Researcher: The surface this nanobody covers is a largely helical patch, with adjoining loops, on a tyrosine-type recombinase/integrase from Gammaproteobacteria.

The target sequence, possibly one domain of the protein, is: LLGELAVGFDQHPQDCMLALMMLCHGTRAGETRQARWSYLTLGEQGEWFIPAENTKTRCEHRLPLTQQVCVLLERYRAWQSSKGYKGAYMFPARNRG

The starting nanobody is: QVQLQESGGGLVQPGGSLRLSCAASGSTDRIAIYGWYRQAPGKQREQVATISRRGFAYYADSVKGRFTISRDNAKNTVYLQMNSLKPEDTAVYYCNADVQDRRGEFYDSWGQGTQVTVSS

Backbone model:
Amino acid sequence: LLGELAVGFDQHPQDCMLALMMLCHGTRAGETRQARWSYLTLGEQGEWFIPAENTKTRCEHRLPLTQQVCVLLERYRAWQSSKGYKGAYMFPARNRG
Amino acid sequence: QVQLQESGGGLVQPGGSLRLSCAASGSTDRIAIYGWYRQAPGKQREQVATISRRGFAYYADSVKGRFTISRDNAKNTVYLQMNSLKPEDTAVYYCNADVQDRRGEFYDSWGQGTQVTVSS
Repeated sequence: LLGELAVGFDQHPQDCMLALMMLCHGTRAGETRQARWSYLTLGEQGEWFIPAENTKTRCEHRLPLTQQVCVLLERYRAWQSSKGYKGAYMFPARNRG
Repeated sequence: QVQLQESGGGLVQPGGSLRLSCAASGSTDRIAIYGWYRQAPGKQREQVATISRRGFAYYADSVKGRFTISRDNAKNTVYLQMNSLKPEDTAVYYCNADVQDRRGEFYDSWGQGTQVTVSS
């Protein structure tokens, strides 16, 4: 599954990364689309923080990130950077920078 | 508060090799990804290679098999070994660091660039 998402990454990097985060962590599209880079820790003990206001249950989540996901996230950030995007959101709207 | 200094550029014949170095200083523990980019006259800057904190490297298709990115953690230095150089590799090469600040936001730090010229 991760290999297939990595192959599709070149064509649709944002959608593929979004789908990966949802599938690997069981999150919904709404809370995943609101993710900010500041909510992520990409070191050895990777973690994704989802604030309570971004969840349906109004309970915050702290989800572990595997090394494979952290590698793909590092690649995804490099792609955003190569397109000139330095914003705070992992999944910015296409009509906004 | 990350500063990058490239070195190792120069003039080389087709088929030759060069090794670029990029020394990082400052808050180097906050560097998530090192990268090498290049810009030829009249062209847009393009990504050549990147290396993650964990050492996973990625390459543009045009340089796969010829270029190798590596890092030396003790020296806070990243390298680009360029083999089998072609005239189309002629460009200014820039070192880049994708840095996460204390607020968790990412920004780029760029070196000044080093000229690589591949010509007979």

Numbering runs sequentially along each chain, with no antibody scheme. What holds the two together?

Modeller: Every structure and every change in binding here is a computed prediction, with no measurement behind it. In the starting binder, CDR1 touches target A78, CDR2 lies against target V71 and E74, and CDR3 reaches target R36, W37, R77 and K86.

Researcher: In CDR3, binder G104 grazes target W37 and S38, while binder F106 rests against target W37 and R77. What do G104S and F106I do together?

Modeller: The variant ranks about level with the start, which remains the running best. S104 only brushes target S38, and I106 keeps target W37 but leaves R77. Binder D98 loses its salt bridge to target R77, while new contacts with target Q67, E74 and S81 may compensate.

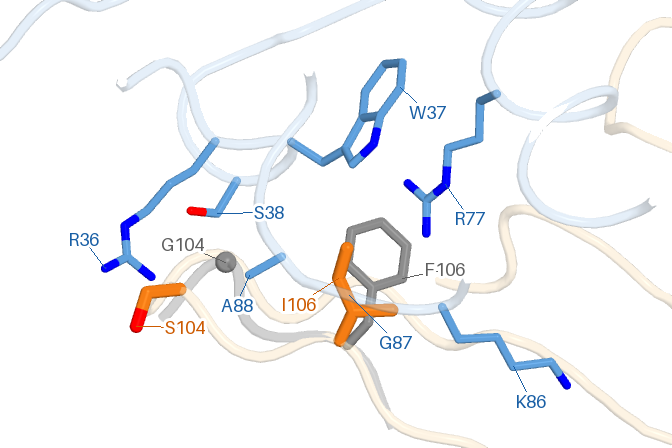
F106I and G104S near target W37, S38 and R77, with the old binder laid onto the new pose, old side chains gray, new ones orange and target residues blue. Dashes in these pictures mark polar contacts in a single prediction; the discussion ignores those that don't recur across predictions.

Researcher: What about D98V, at the CDR3 aspartate that pairs with target R77?

Modeller: Predicted binding is weaker, so D98 stays. No reliable pose emerges, but valine cannot form a salt bridge, and the lost charge pairing is a plausible cause.

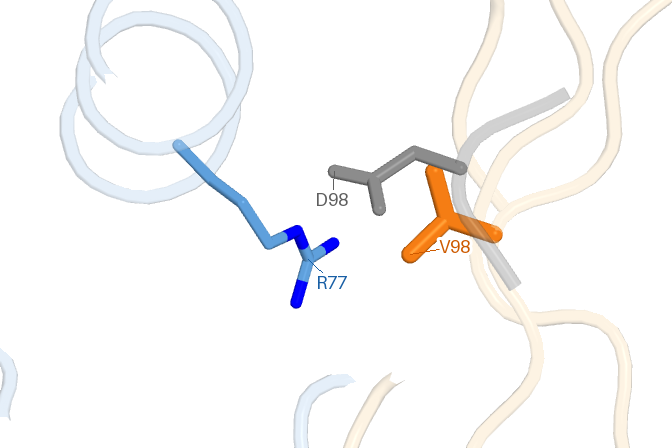
D98V beside target R77.

Researcher: And F106V, replacing the ring that lies against target W37 and R77?

Modeller: The ranking hardly moves, and the mutation is not kept. V106 touches target A88 instead, and binder D98 again loses its salt bridge. Gains elsewhere, including a hydrogen bond from binder Y37 to target K86, may offset that.

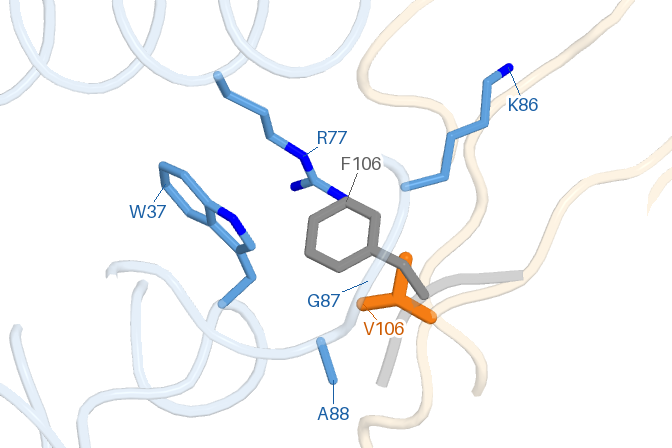
F106V near target W37, R77 and A88, with the old binder laid onto the new pose.

Researcher: Binder R54 in CDR2 touches target V71 and forms a salt bridge with E74. Binder D108 in CDR3 has both kinds of contact with target K86. How does R54S with D108V fare?

Modeller: It performs much like the start, which stays the running best. S54 still touches target V71, and V108 target K86, but both salt bridges go. Binder R53 now pairs with target E74, which may cover part of the loss.

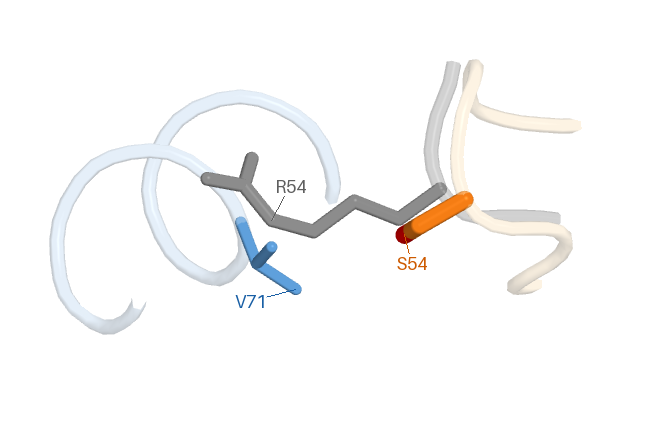
R54S beside target V71, with the old binder laid onto the new pose.

Researcher: Binder A32 in CDR1 has no consistent contact with the target. What happens with A32V?

Modeller: It ranks far higher and becomes the running best. V32 settles against target L42 and E74, suggesting that its two extra methyl groups fill a space alanine leaves open. Binder Y37 gains a hydrogen bond to target S81, and binder T50 one to the backbone of target A78, though some contacts go, including binder S52's hydrogen bond to target E74.

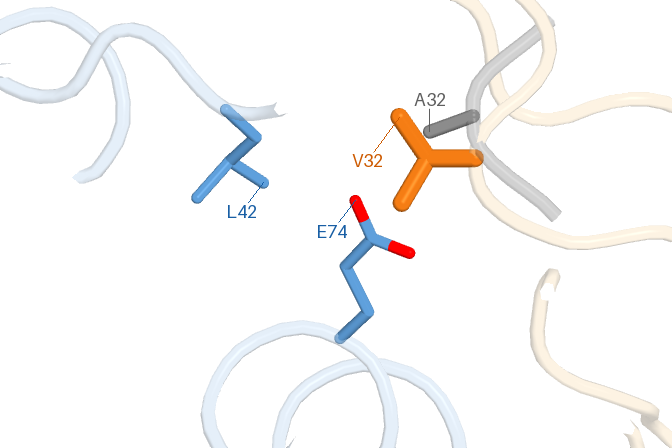
A32V with target L42 and E74.

Researcher: With V32 carried forward, binder R54 leans on target V71. What does R54Y change?

Modeller: Predicted binding is essentially unchanged, so arginine stays. The tyrosine touches both target V71 and E74, but the wider contact brings no evident benefit.

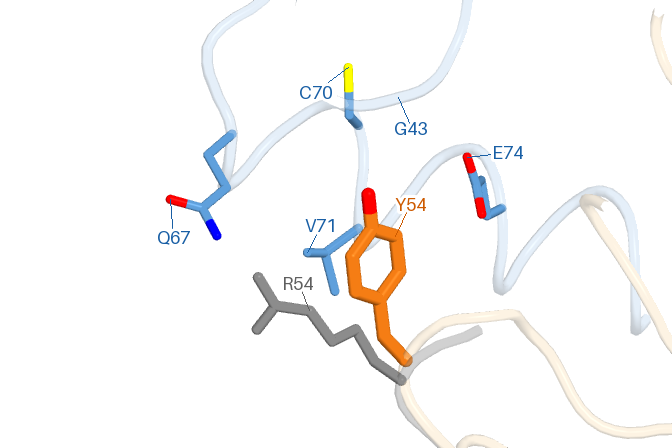
R54Y near target Q67, V71 and E74.

Researcher: In CDR3, binder Q100 hydrogen-bonds to the backbone of target L40 and L42, and binder G104 skims target W37, S38 and L40. What about Q100V with G104M?

Modeller: The pair underperforms the running best in silico by a wide margin and is dropped. There is no trustworthy pose to inspect. Valine's side chain cannot make glutamine's hydrogen bonds, but this variant alone cannot assign the loss to either mutation.

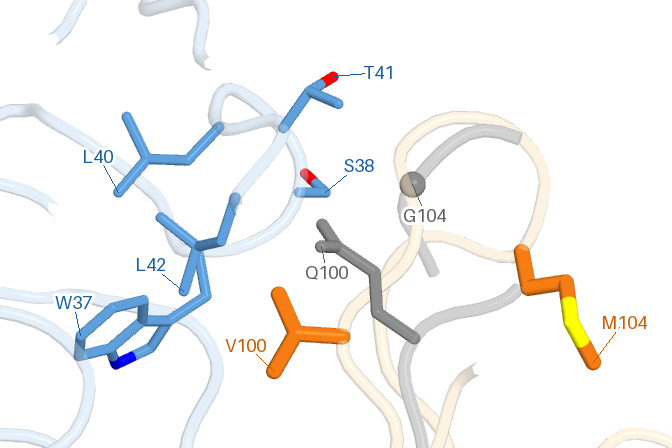
Q100V and G104M near target W37, S38, L40 and L42.

Researcher: Binder Y58 in CDR2 hydrogen-bonds to target R75 and lies across R75, A78, W79 and S82. How does Y58H do?

Modeller: It ranks lower, and tyrosine stays. H58 makes no lasting contact, and binder V32 loses target L42. The smaller, more polar ring probably cannot cover that stretch of helix.

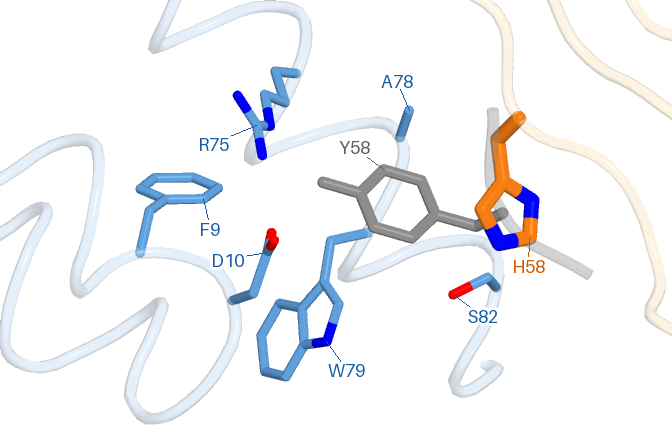
Y58H near target R75, A78, W79 and S82.

Researcher: And Y58K, at the same tyrosine along that helix?

Modeller: Predicted binding is again weaker than for the running best, so it is set aside. K58 finds no steady partner, the pose shifts, and binder V32 leaves target L42 and E74. A flexible, charged chain seems no substitute for a broad aromatic face.

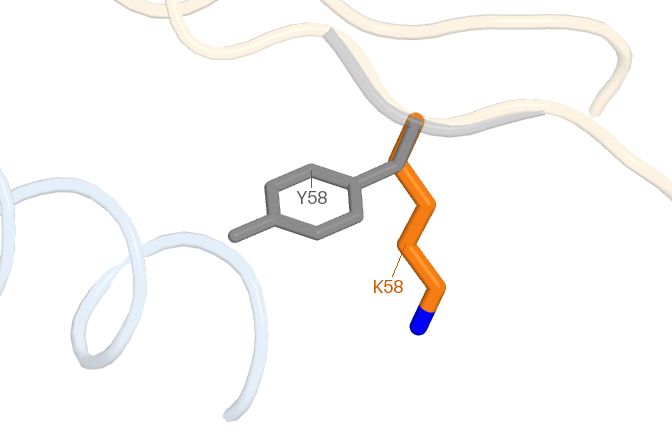
Y58K, with the old binder laid onto the new pose and no target residue close enough to draw.

Researcher: Binder V32 sits against target L42 and E74, and binder G104 lightly meets target W37, S38 and L40. What comes of V32T with G104D?

Modeller: This variant ranks far lower and is discarded. With no dependable pose, contacts cannot explain why. Threonine puts a hydroxyl where valine offers a methyl, and aspartate adds charge while restricting the backbone; either or both could matter.

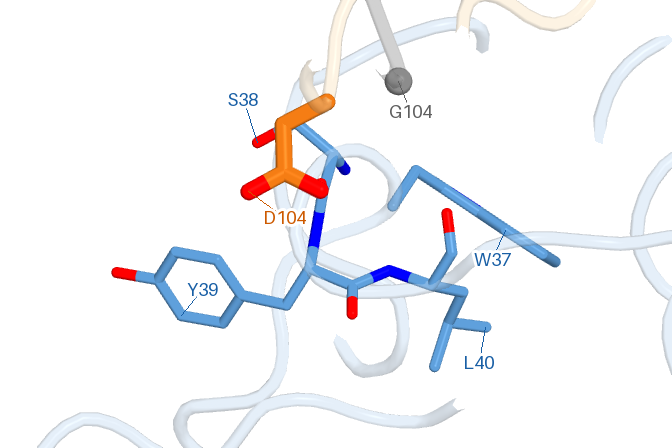
G104D near target W37, S38 and L40, with the variant laid onto the earlier design's pose.

Researcher: What does Q100A do, at the glutamine bonded to the backbone of target L40 and L42?

Modeller: Predicted binding is far weaker, so Q100 stays. The binder has no well-defined placement. Since this is a single mutation, it points to the glutamine side chain, probably its reach and its hydrogen-bonding amide.

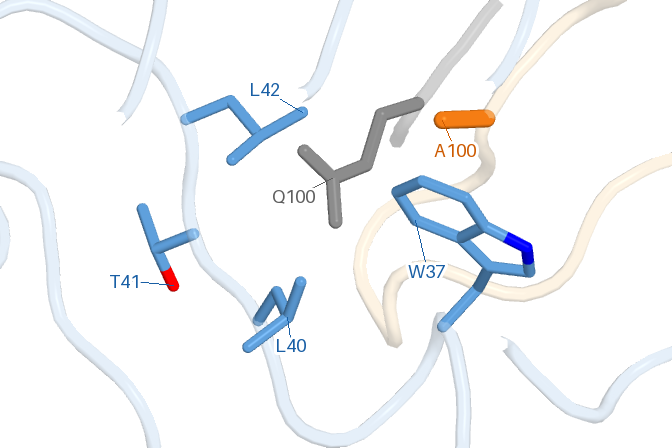
Q100A near target L40, T41 and L42.

Researcher: And Q100V alone, facing the same stretch of target backbone?

Modeller: It too ranks far below the running best and is dropped, again without a reliable pose. So Q100V suffices for a large loss without G104M. Nonpolar bulk apparently cannot replace the amide.

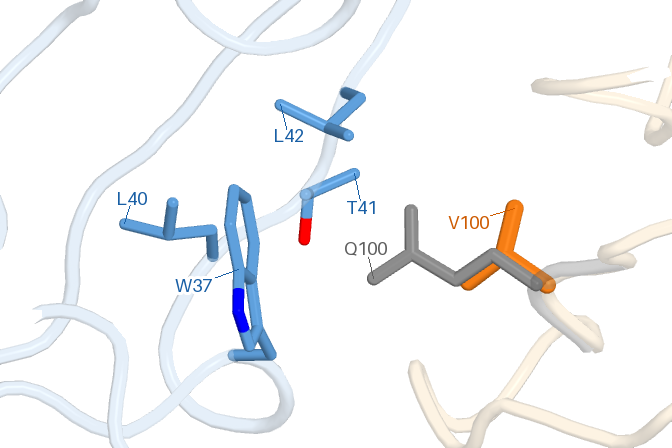
Q100V near target L40, T41 and L42, with the variant laid onto the earlier design's pose.

Researcher: Binder I33 in CDR1 contacts target R77 and A78. How does I33V fare?

Modeller: It outperforms the running best in silico and takes its place. V33 keeps both contacts. Binder Y58 gains a hydrogen bond to target D10 and binder D108 rests against target K86 again, while binder Y37 loses its bond to target S81. The local contacts do not explain the gain; perhaps the smaller side chain lets the binder seat better.

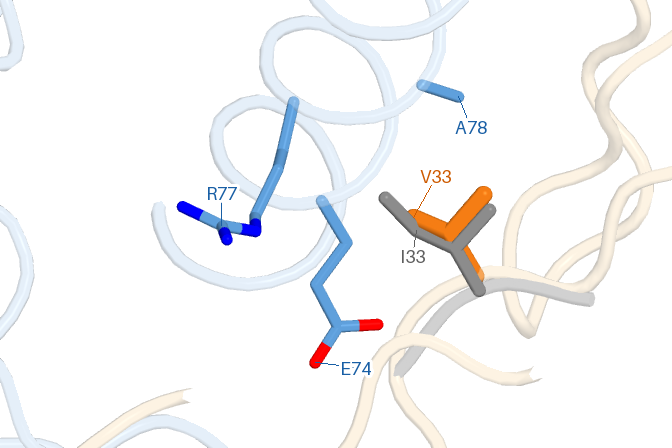
I33V near target E74, R77 and A78.

Researcher: With V32 and V33 in place, binder R54 still touches target V71. What does R54Y do here?

Modeller: The two designs rank about equally, so the running best stands. Tyrosine again reaches target E74 as well as V71, which suggests that extra packing here counts for little.

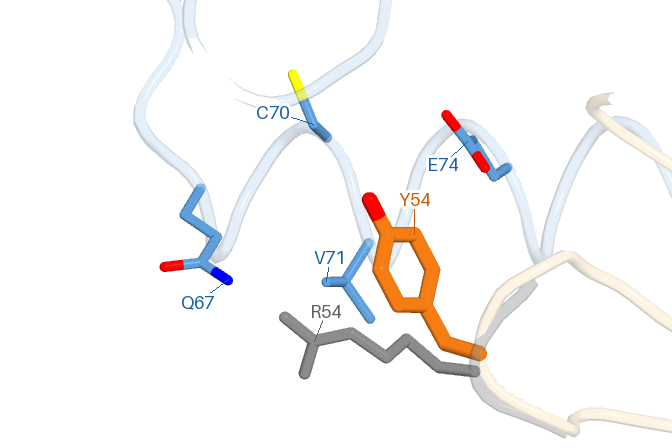
R54Y beside target Q67, C70, V71 and E74.

Researcher: What about V32L, at the valine against target L42 and E74?

Modeller: It underperforms in silico, and valine is retained. L32 only grazes those two residues, and binder R53 stops packing against target E74. Leucine is just as nonpolar but longer and branched farther out, so shape probably matters: alanine seems too small and leucine a poor fit.

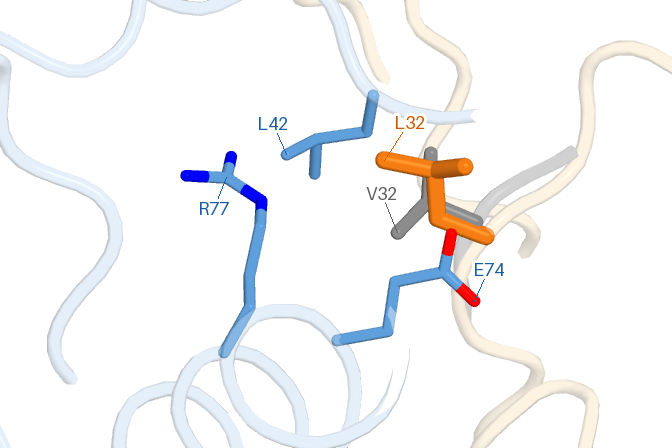
V32L near target L42, E74 and R77.

Researcher: And R54K, at the arginine resting on target V71?

Modeller: There is no appreciable change in predicted binding, and the mutation is not adopted. Lysine keeps that contact, as serine and tyrosine do, so the position looks tolerant.

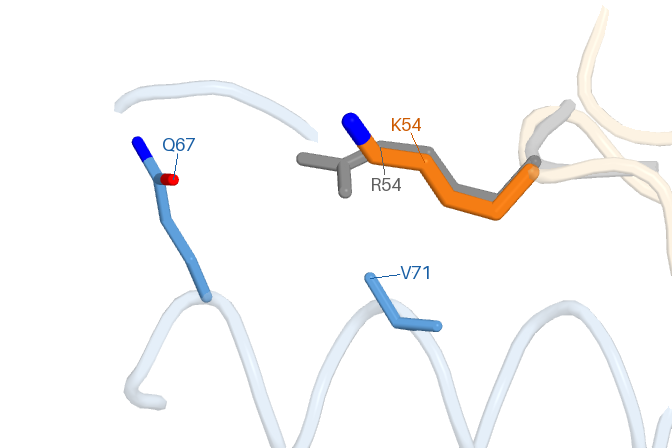
R54K with target Q67 and V71.

Researcher: Binder T28 in CDR1 has no stable target contact, and binder G104 brushes target W37, S38 and L40. What do T28D and G104R do together?

Modeller: Predicted binding is stronger, making this the running best. D28 still has no steady contact. R104 hydrogen-bonds to the backbone of target S38 and lies along S38, L40 and T41, despite the nearby positive charge of target R62. Binder R30 and F106 gain contact with target L42, and binder R30 replaces R53 in a salt bridge with target E74. The contacts make G104R the likelier contributor, but neither mutation is tested alone.

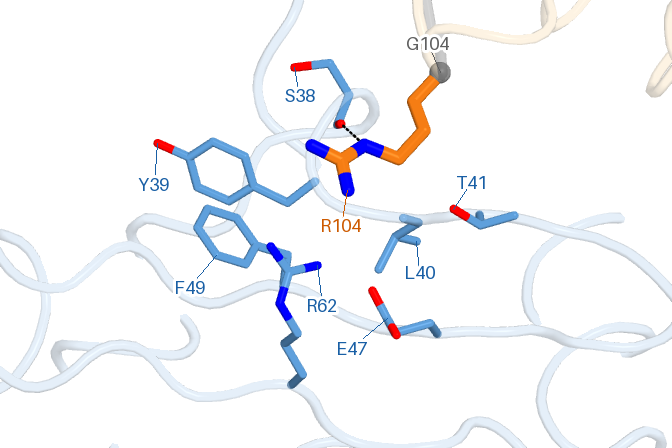
G104R near target S38, L40, T41 and R62.

Researcher: Which design is best overall?

Modeller: The one carrying T28D, A32V, I33V and G104R. It ranks far higher than the start, and its interface is predicted with confidence.

Its sequence is: QVQLQESGGGLVQPGGSLRLSCAASGSDDRIVVYGWYRQAPGKQREQVATISRRGFAYYADSVKGRFTISRDNAKNTVYLQMNSLKPEDTAVYYCNADVQDRRREFYDSWGQGTQVTVSS

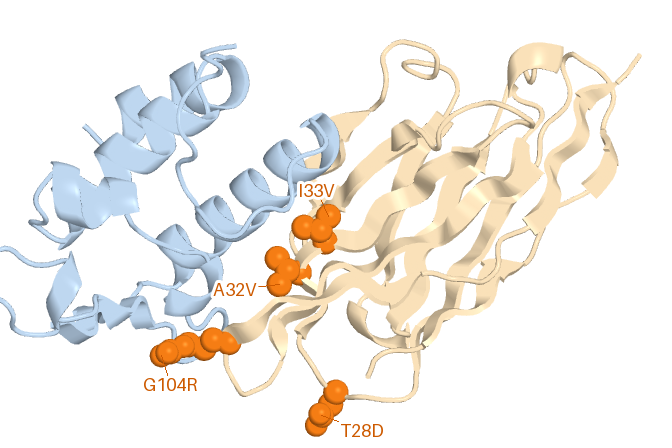
The whole final complex, with the target pale blue, the binder pale orange and the side chains that differ from the start as orange spheres.

Researcher: What does this target want from a binder?

Modeller: The predictions favor compact, branched, nonpolar side chains in CDR1: valine at binder position 32 against target L42 and E74, and valine at 33 against target R77 and A78. They favor tyrosine at binder position 58, spanning the target helix from R75 to S82, glutamine at 100 to bond with the backbone of target L40 and L42, and aspartate at 98 opposite target R77. Arginine at binder position 104, lying along target S38, L40 and T41, is favored together with aspartate at 28.

Binder positions 54 and 106 appear to accept the substitutions tried without benefiting from them. The predictions argue against replacing binder Q100 with a small nonpolar residue, trading Y58 for histidine or lysine, putting valine at 98, enlarging V32 to leucine, or combining threonine at 32 with aspartate at 104.